Side-chain changes in a minibinder against an allene oxide cyclase barrel-like protein

The starting design was a 77-residue minibinder that rested two helices against its target, an allene oxide cyclase barrel-like domain-containing protein from Streptosporangiaceae. All structures and binding effects described here were computed from structure predictions, and none was measured.

Target sequence: MASLLNSLIDNISIDLGESFLITEMTNGEITGDPGPGDIPPNGNPDIRVGPSGLLLTSRVDQGDKHFVRYELWDACPDAPGFWDEIWTGELHIDSGTIAIAEWNSWSEPKDFAVFDLGEAGLTWPIRVLTKVMSNTEEPDFPEDVFMVQLYRLQLWRAPATEAAR

Starting binder sequence: SELNDEERVDVGFLEYVAGYFVDKYLKKNEASEEKLREVIRKILIQIAKKYGLDFVDDELIEELVDKLMEKAREARQ

Predicted starting complex, target first:
Amino acid sequence: MASLLNSLIDNISIDLGESFLITEMTNGEITGDPGPGDIPPNGNPDIRVGPSGLLLTSRVDQGDKHFVRYELWDACPDAPGFWDEIWTGELHIDSGTIAIAEWNSWSEPKDFAVFDLGEAGLTWPIRVLTKVMSNTEEPDFPEDVFMVQLYRLQLWRAPATEAAR
Amino acid sequence: SELNDEERVDVGFLEYVAGYFVDKYLKKNEASEEKLREVIRKILIQIAKKYGLDFVDDELIEELVDKLMEKAREARQ
């Protein structure tokens, strides 16, 4: 059974159709390949994947909060219900640290939290899940119409015999 | 009851997201403490439902309502 080792929650505000990075970060600087690649994974328009980072594209109409929950596991966790899986693959993170980064500088500047994977120089299996929350389907929600986008990034240690690649 | 590590993270995420919606509500509305408490409770219940957090019971909801009410009082100062 997989066990959760660590977690972190952060956020960014961006507009519909804009994108942000989750990528390798060292000493406040992007140190991974922030070019998410020209190869769209599995045809999903919401995510592009580079060697050490992800480019995530907003599905929400108003430039509102996008919440990111990082999870570090000792083994592959079961995929949670109620979430849309948009990608599963691997990232190579030499520094052992990742964070949100701005892609096109439209969002207000902010210091983003750094998620420590606990080891450097590893390739990490990762599952990226998303969910759009809207009050249009929940008539008792006290706000007017709004949308936010939630992300879960589940990273885990590769199996020991498989990790020796 | 006592939460495992995963449930603790789920609750932290619930509180974090709910806090954002409470802040949005307060930017648009003036409410008595009684009304605000009702609003916070509805927000928490709806978010817990959307995440499928079946372990979140009424006692935990009221605990989170108390936490978010305190944050709201501090923000109004």
């Amino acid at each position: 059974m997989a066990s959760l080792l660590n977690s972190l929650i952060d956020n960014i505000s961006i507009d519909l159709g804009e994108s942000f990075l989750i990528t390798e970060m060292t000493n406040g600087e992007i140190t991974g390949d922030p070019g998410p690649g020209d190869i769209p994974p599995n045809g999903n328009p919401d995510i592009r994947v580079g060697p050490s980072g992800l480019l995530l594209t907003s599905r929400v109409d108003q430039g509102d909060k996008h919440f990111v929950r990082y999870e570090l596991w000792d083994a592959c966790p079961d995929a949670p219900g109620f979430w849309d899986e948009i990608w599963t693959g691997e990232l190579h993170i030499d520094s052992g640290t990742i964070a949100i980064a701005e892609w096109n500088s439209w969002s207000e500047p902010k210091d983003f939290a750094v998620f420590d994977l606990g080891e450097a120089g590893l390739t990490w299996p990762i599952r990226v899940l998303t969910k759009v929350m809207s009050n249009t389907e929940e008539p008792d929600f006290p706000e007017d119409v709004f949308m936010v986008q939630l992300y879960r990034l589940q990273l885990w240690r590769a199996p020991a015999t498989e990790a020796a690649r | 009851s006592e939460l495992n590590d995963e449930e603790r993270v789920d609750v932290g995420f619930l509180e974090y997201v709910a806090g954002y919606f409470v802040d949005k509500y307060l930017k648009k509305n003036e409410a008595s403490e009684e009304k605000l408490r009702e609003v916070i409770r509805k927000i928490l219940i709806q978010i817990a439902k959307k995440y499928g957090l079946d372990f979140v019971d009424d006692e935990l909801i009221e605990e989170l309502v108390d936490k978010l009410m305190e944050k709201a009082r501090e923000a109004r100062q």

The binder's first helix lay across the target's strands, setting Phe13, Tyr16, Val17 and Tyr20 around target Phe67, while its Asp10 formed a salt bridge with target Arg69. Further along, binder Phe21 reached the target loop carrying Phe141 and Phe146. The second helix ran from that loop past target Met133 to Trp83. Each mutant was made from the best design so far and compared with it.

The first mutant was Tyr20Lys, replacing a ring that lay against target Lys65, Phe67 and Val148. The predicted effect was strongly negative, and the complex could not be modelled with confidence. Lysine probably suited the site poorly because it removed a flat packing surface and brought positive charge near target Lys65.

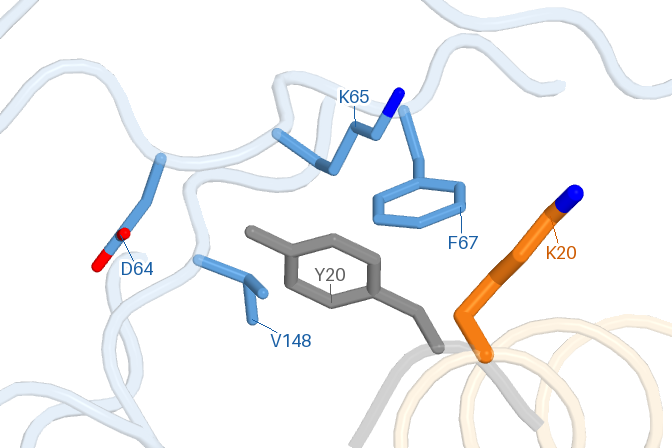
Tyr20Lys beside target Asp64, Lys65, Phe67 and Val148, with the old side chain gray, the new one orange and target residues blue. These views use one predicted model apiece and draw its polar contacts as dashes; the text counts only contacts that most of the models share.

Val9Ile and Val17Ile came together. Val9 had touched target Leu4, Ser7 and Arg69, and Val17 had touched Phe67. The modelled interface deteriorated. Both isoleucines kept those partners, and Ile17 also reached target Leu150, so lost contacts did not explain the result. The extra bulk may have been awkward at either site.

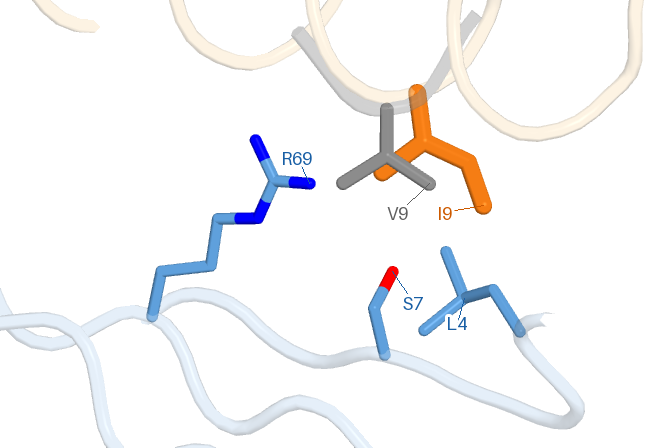
Val9Ile with target Leu4, Ser7 and Arg69.

Tyr20Ile returned to the ring beside target Lys65, Phe67 and Val148. This change was expected to reduce affinity greatly, and it left the binder without a reliable placement. Since isoleucine is uncharged and hydrophobic, the site seemed to need more than a greasy side chain, perhaps the reach and flat face of a ring.

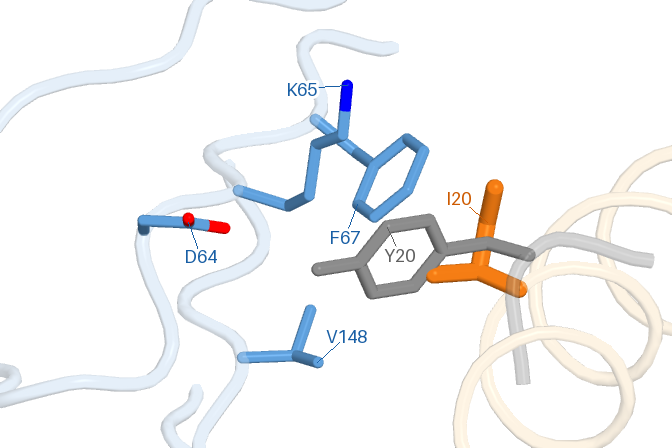
Tyr20Ile near target Asp64, Lys65, Phe67 and Val148.

In the second helix, Gln46Glu altered a residue that leaned on target Phe141. The predicted effect was neutral, and the change was not kept. Glutamate preserved that contact but sat near the like charge of target Glu138, while binder Phe21 traded target Phe146 for Val145. The similar shapes of glutamine and glutamate may explain the tolerance.

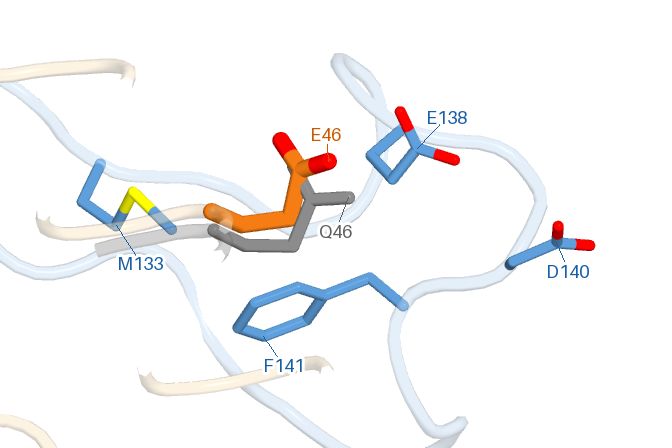
Gln46Glu among target Met133, Glu138, Asp140 and Phe141.

Phe21Asp replaced the ring nestled among target Phe141, Phe146 and Val148. The modelled interface deteriorated severely, with no dependable binding geometry. A short carboxylate would be unlikely to fill this hydrophobic patch, and would be costly to strip of water.

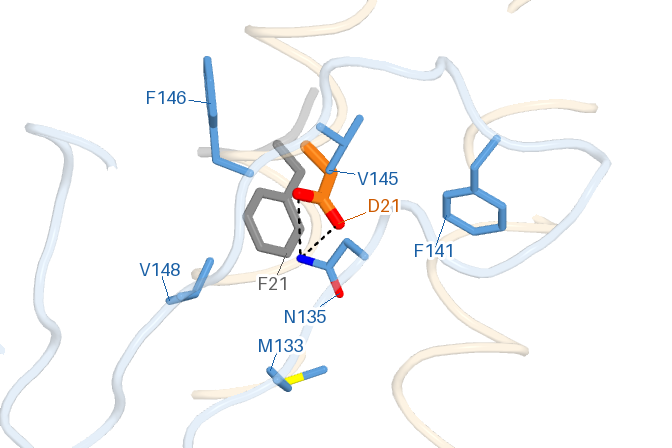
Phe21Asp with target Phe141, Val145, Phe146 and Val148.

The following mutant combined Phe21Lys, at that same patch, with Gln46Glu, beside target Phe141. It was expected to reduce affinity sharply, and again the binder's position was uncertain. Gln46Glu alone had been neutral, which pointed to Phe21Lys. Neither sign of charge appeared able to stand in for the ring.

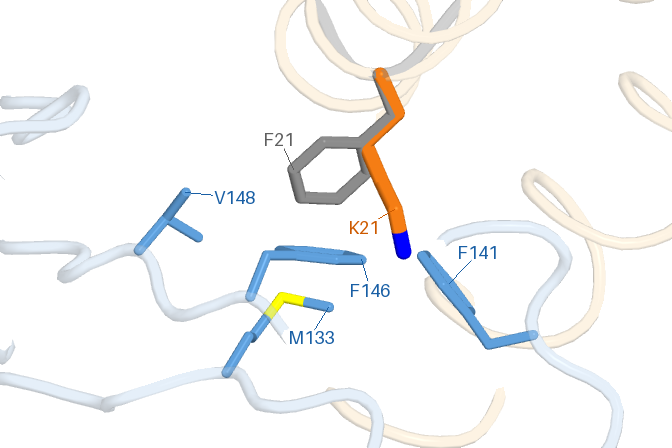
Phe21Lys, laid onto the earlier design's pose, with target Met133, Phe141, Phe146 and Val148.

Lys50Gln changed a residue that touched target Lys131 and Met133, hydrogen-bonded to Lys131 through the backbone and formed a salt bridge with Glu137. The predicted effect was positive, and this became the best design so far. Gln50 retained only the Met133 contact in this model. Removing a positive charge beside target Lys131 may have been worth more than the salt bridge, although the contacts alone did not account for the gain.

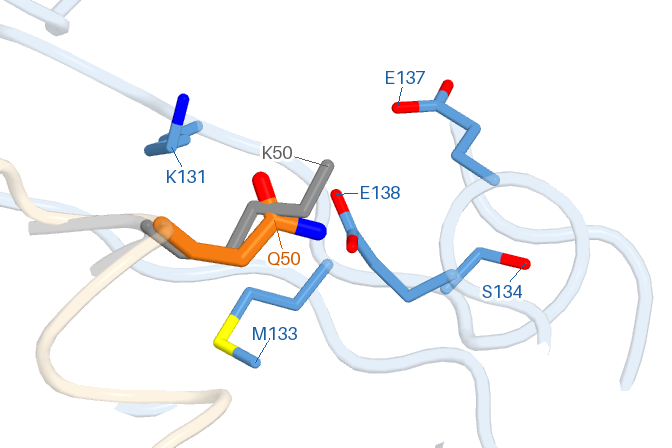
Gln50 replacing Lys50 near target Lys131, Met133 and Glu137.

Gly12Ala and Gln46Asn were then made together. Gly12 only grazed target Ile9, while Gln46 now rested on Glu138 and Phe141. The pair was expected to enhance affinity, and both changes were carried forward. Ala12 still just brushed Ile9, and Asn46 lay lightly against target Ser134 and Asn135. Elsewhere, binder Tyr25 and Lys35 met target Asp140, the lysine forming a salt bridge, while the binder's Lys24 lost its bridge to Asp64 and its Val39 left Pro142. Alanine may have steadied the helix, or the shorter asparagine may have let the target loop settle differently, but neither was tested alone.

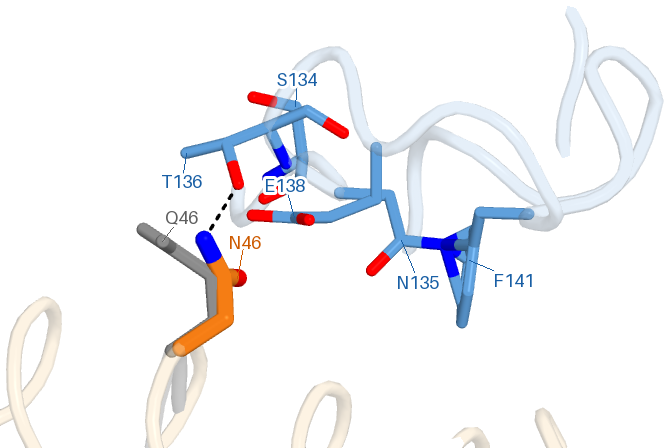
Gln46Asn beside target Ser134, Asn135, Glu138 and Phe141.

Tyr16Phe and Tyr20Phe removed two hydroxyl groups. Tyr16 lay on target Ile9 and Phe67 and hydrogen-bonded to Asn11, while Tyr20, besides its ring contacts, now hydrogen-bonded to Asp64. The modelled interface deteriorated. Both rings kept their packing, but both hydrogen bonds disappeared, and binder Lys35 no longer packed against target Asp140. At least one hydroxyl probably contributed, though the pairing hid which.

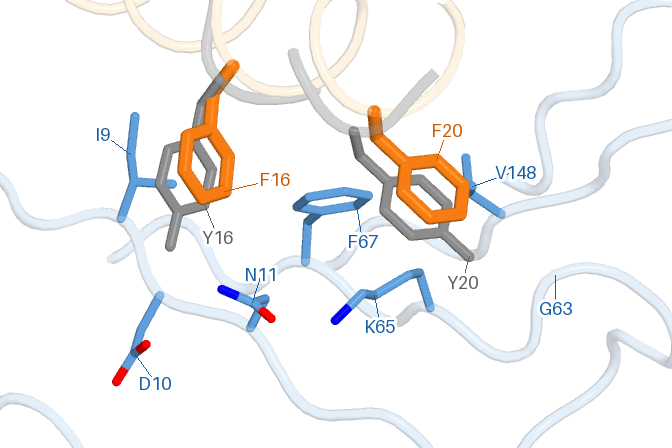
Tyr16Phe and Tyr20Phe with target Ile9, Asn11, Lys65, Phe67 and Val148.

Another pair was Asp10Asn and Phe21Tyr. Asp10 had paired with target Arg69, and Phe21 had sat against Phe141 and Val148. The predicted effect was heavily negative. Asn10 found no lasting partner, whereas Tyr21 kept its neighbours and added target Phe146. Binder Lys35 also lost hold of target Asp140. The missing bridge to Arg69 was a plausible cause, but a hydroxyl in the hydrophobic patch could have shared the blame.

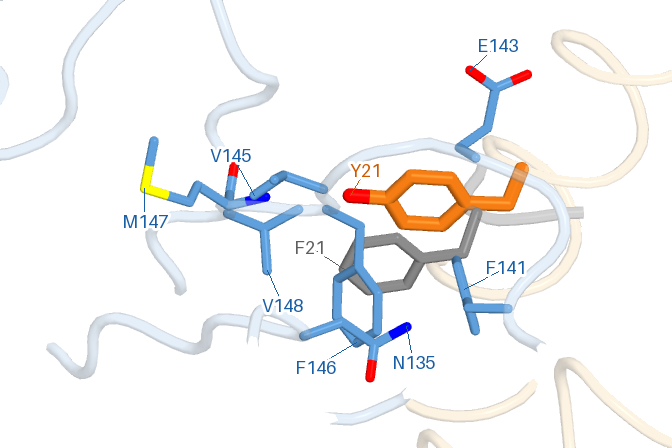
Phe21Tyr among target Phe141, Val145, Phe146 and Val148.

Val17Glu altered the small side chain resting on target Phe67. A large reduction in affinity was expected. Glutamate touched Phe67, Met133 and Leu150, while binder Tyr25 and Lys35 lost their packing on target Asp140. Its neighbours were all nonpolar, so the longer reach probably buried a charge with nothing to balance it.

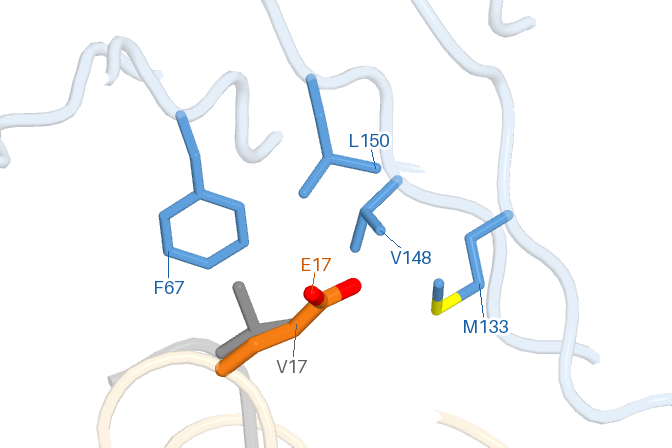
Val17Glu with target Phe67, Met133, Val148 and Leu150.

Asp10Phe put a ring in place of the carboxylate paired with target Arg69. The modelled interface deteriorated greatly. Phe10 settled on target Phe82 and Trp83, and the binder shifted. Its Val9 and Phe13 reached target Arg152 and its Lys42 paired with Asp140, but Glu6 left Trp73, Val9 left Ser7, and Tyr20 lost its bond to Asp64. Together with the Asp10Asn mutant, this suggested that the salt bridge helped position the first helix.

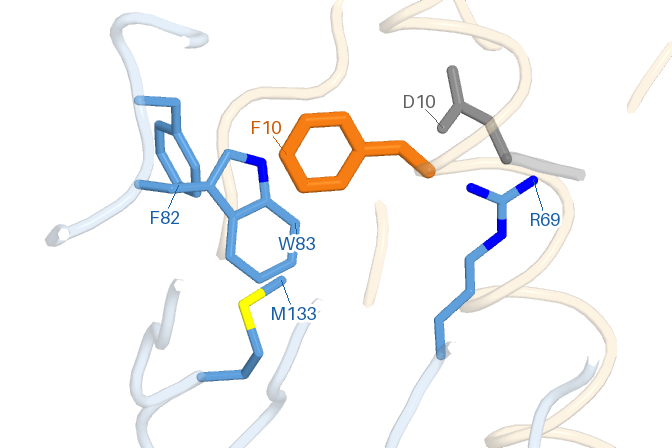
Asp10Phe near target Arg69, Phe82, Trp83 and Met133.

Tyr20Gln was combined with Lys24Ile. The tyrosine engaged target Asp64, Lys65, Phe67 and Val148, whereas the lysine hardly reached Val145. Here the predicted effect was strongly negative. Gln20 held only Phe67, Ile24 lay against target Phe146, and binder Lys35 lost its packing on Asp140. Loss of the ring was the likelier cause, given the earlier results at position 20, although Lys24Ile was not tested separately.

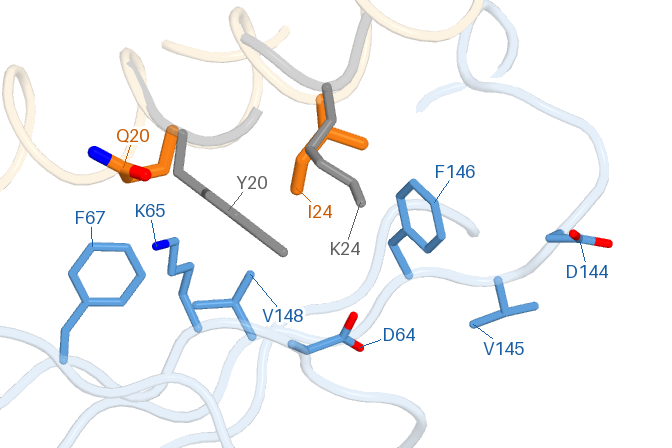
Tyr20Gln and Lys24Ile with target Asp64, Lys65, Phe67, Val145, Phe146 and Val148.

Tyr51Leu replaced a second-helix ring that touched target Trp83, Lys131, Met133 and Leu150. The change was expected to enhance affinity, and it joined the best design so far. Leucine touched only Trp83 and Lys131, and binder Tyr25 and Lys35 no longer packed on target Asp140. The contacts offered no clear explanation, but a smaller nonpolar side chain may have fitted more comfortably beside Trp83.

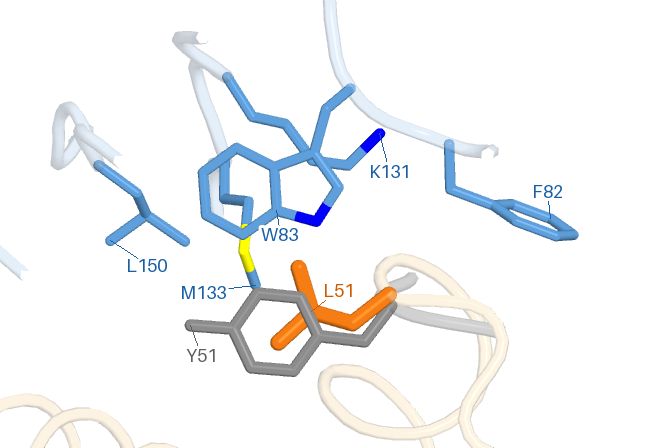
Tyr51Leu beside target Trp83, Lys131, Met133 and Leu150.

Phe13Tyr and Tyr16Val were introduced together. Phe13 sat among target Ile9, Phe67, Arg69, Trp83 and Leu150, and Tyr16 touched Ile9 and Phe67 and bonded to Asn11. The modelled interface was about as good as before, and neither change was retained. Tyr13 kept its packing and added hydrogen bonds to the backbone of target Phe67 and Tyr151, while Val16 held only Phe67. Binder Phe21 also reached target Ser134 and Asn135. A gain at position 13 may have offset a loss at 16, or both may have mattered little.

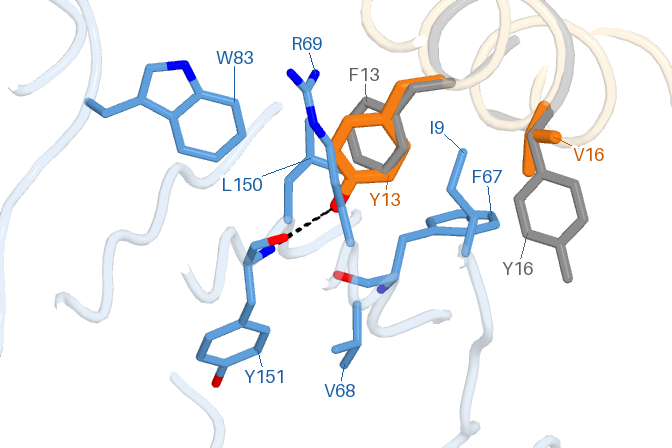
Phe13Tyr and Tyr16Val with target Ile9, Phe67, Arg69, Trp83, Leu150 and Tyr151.

Glu6Leu changed a residue that lay on target Trp73 and now formed a salt bridge with Arg152. It was expected to leave affinity essentially unchanged and was not adopted. Leucine kept the Trp73 contact without the bridge, and binder Asp5 and Lys42 lost their packing on target Leu4 and Glu138, respectively. This charge pair, near the start of the helix, seemed dispensable.

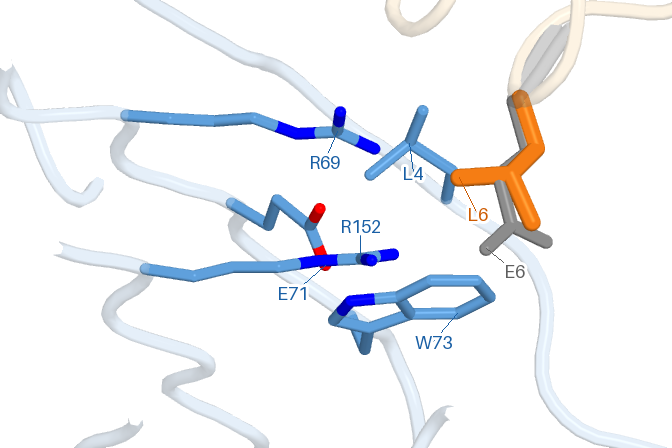
Glu6Leu near target Leu4, Trp73 and Arg152.

The best design overall carried Gly12Ala, Gln46Asn, Lys50Gln and Tyr51Leu. Its interface was modelled with confidence and was predicted to be far better than that of the start.

Final binder sequence: SELNDEERVDVAFLEYVAGYFVDKYLKKNEASEEKLREVIRKILINIAKQLGLDFVDDELIEELVDKLMEKAREARQ

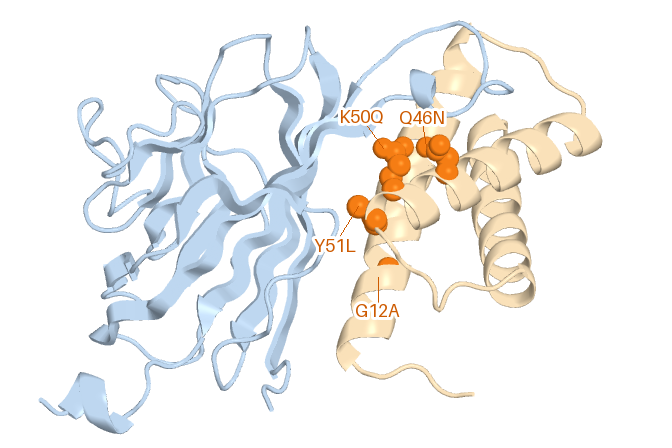
The final complex, with the target pale blue, the binder pale orange and the side chains that differ from the start as orange spheres.

For this target, the predictions favored a first helix that covered target Phe67 and the neighbouring hydrophobic surface. At binder position 20 they favored tyrosine, with its ring against target Lys65, Phe67 and Val148, and at 21 phenylalanine, among target Phe141, Phe146 and Val148. They also favored a small nonpolar residue at 17 and aspartate at 10, opposite target Arg69. Position 13 was aromatic in every design, while 16 tolerated valine in the company of Tyr13, and 6 accepted glutamate or leucine.

On the second helix, the predictions favored neutral glutamine at 50 and leucine at 51, beside target Lys131, Met133 and Trp83. Asparagine at 46 and alanine at 12 were supported only as a pair. The changes to avoid, on this computed evidence, were charge at 17 or 21, loss of the ring at 20 and loss of the carboxylate at 10.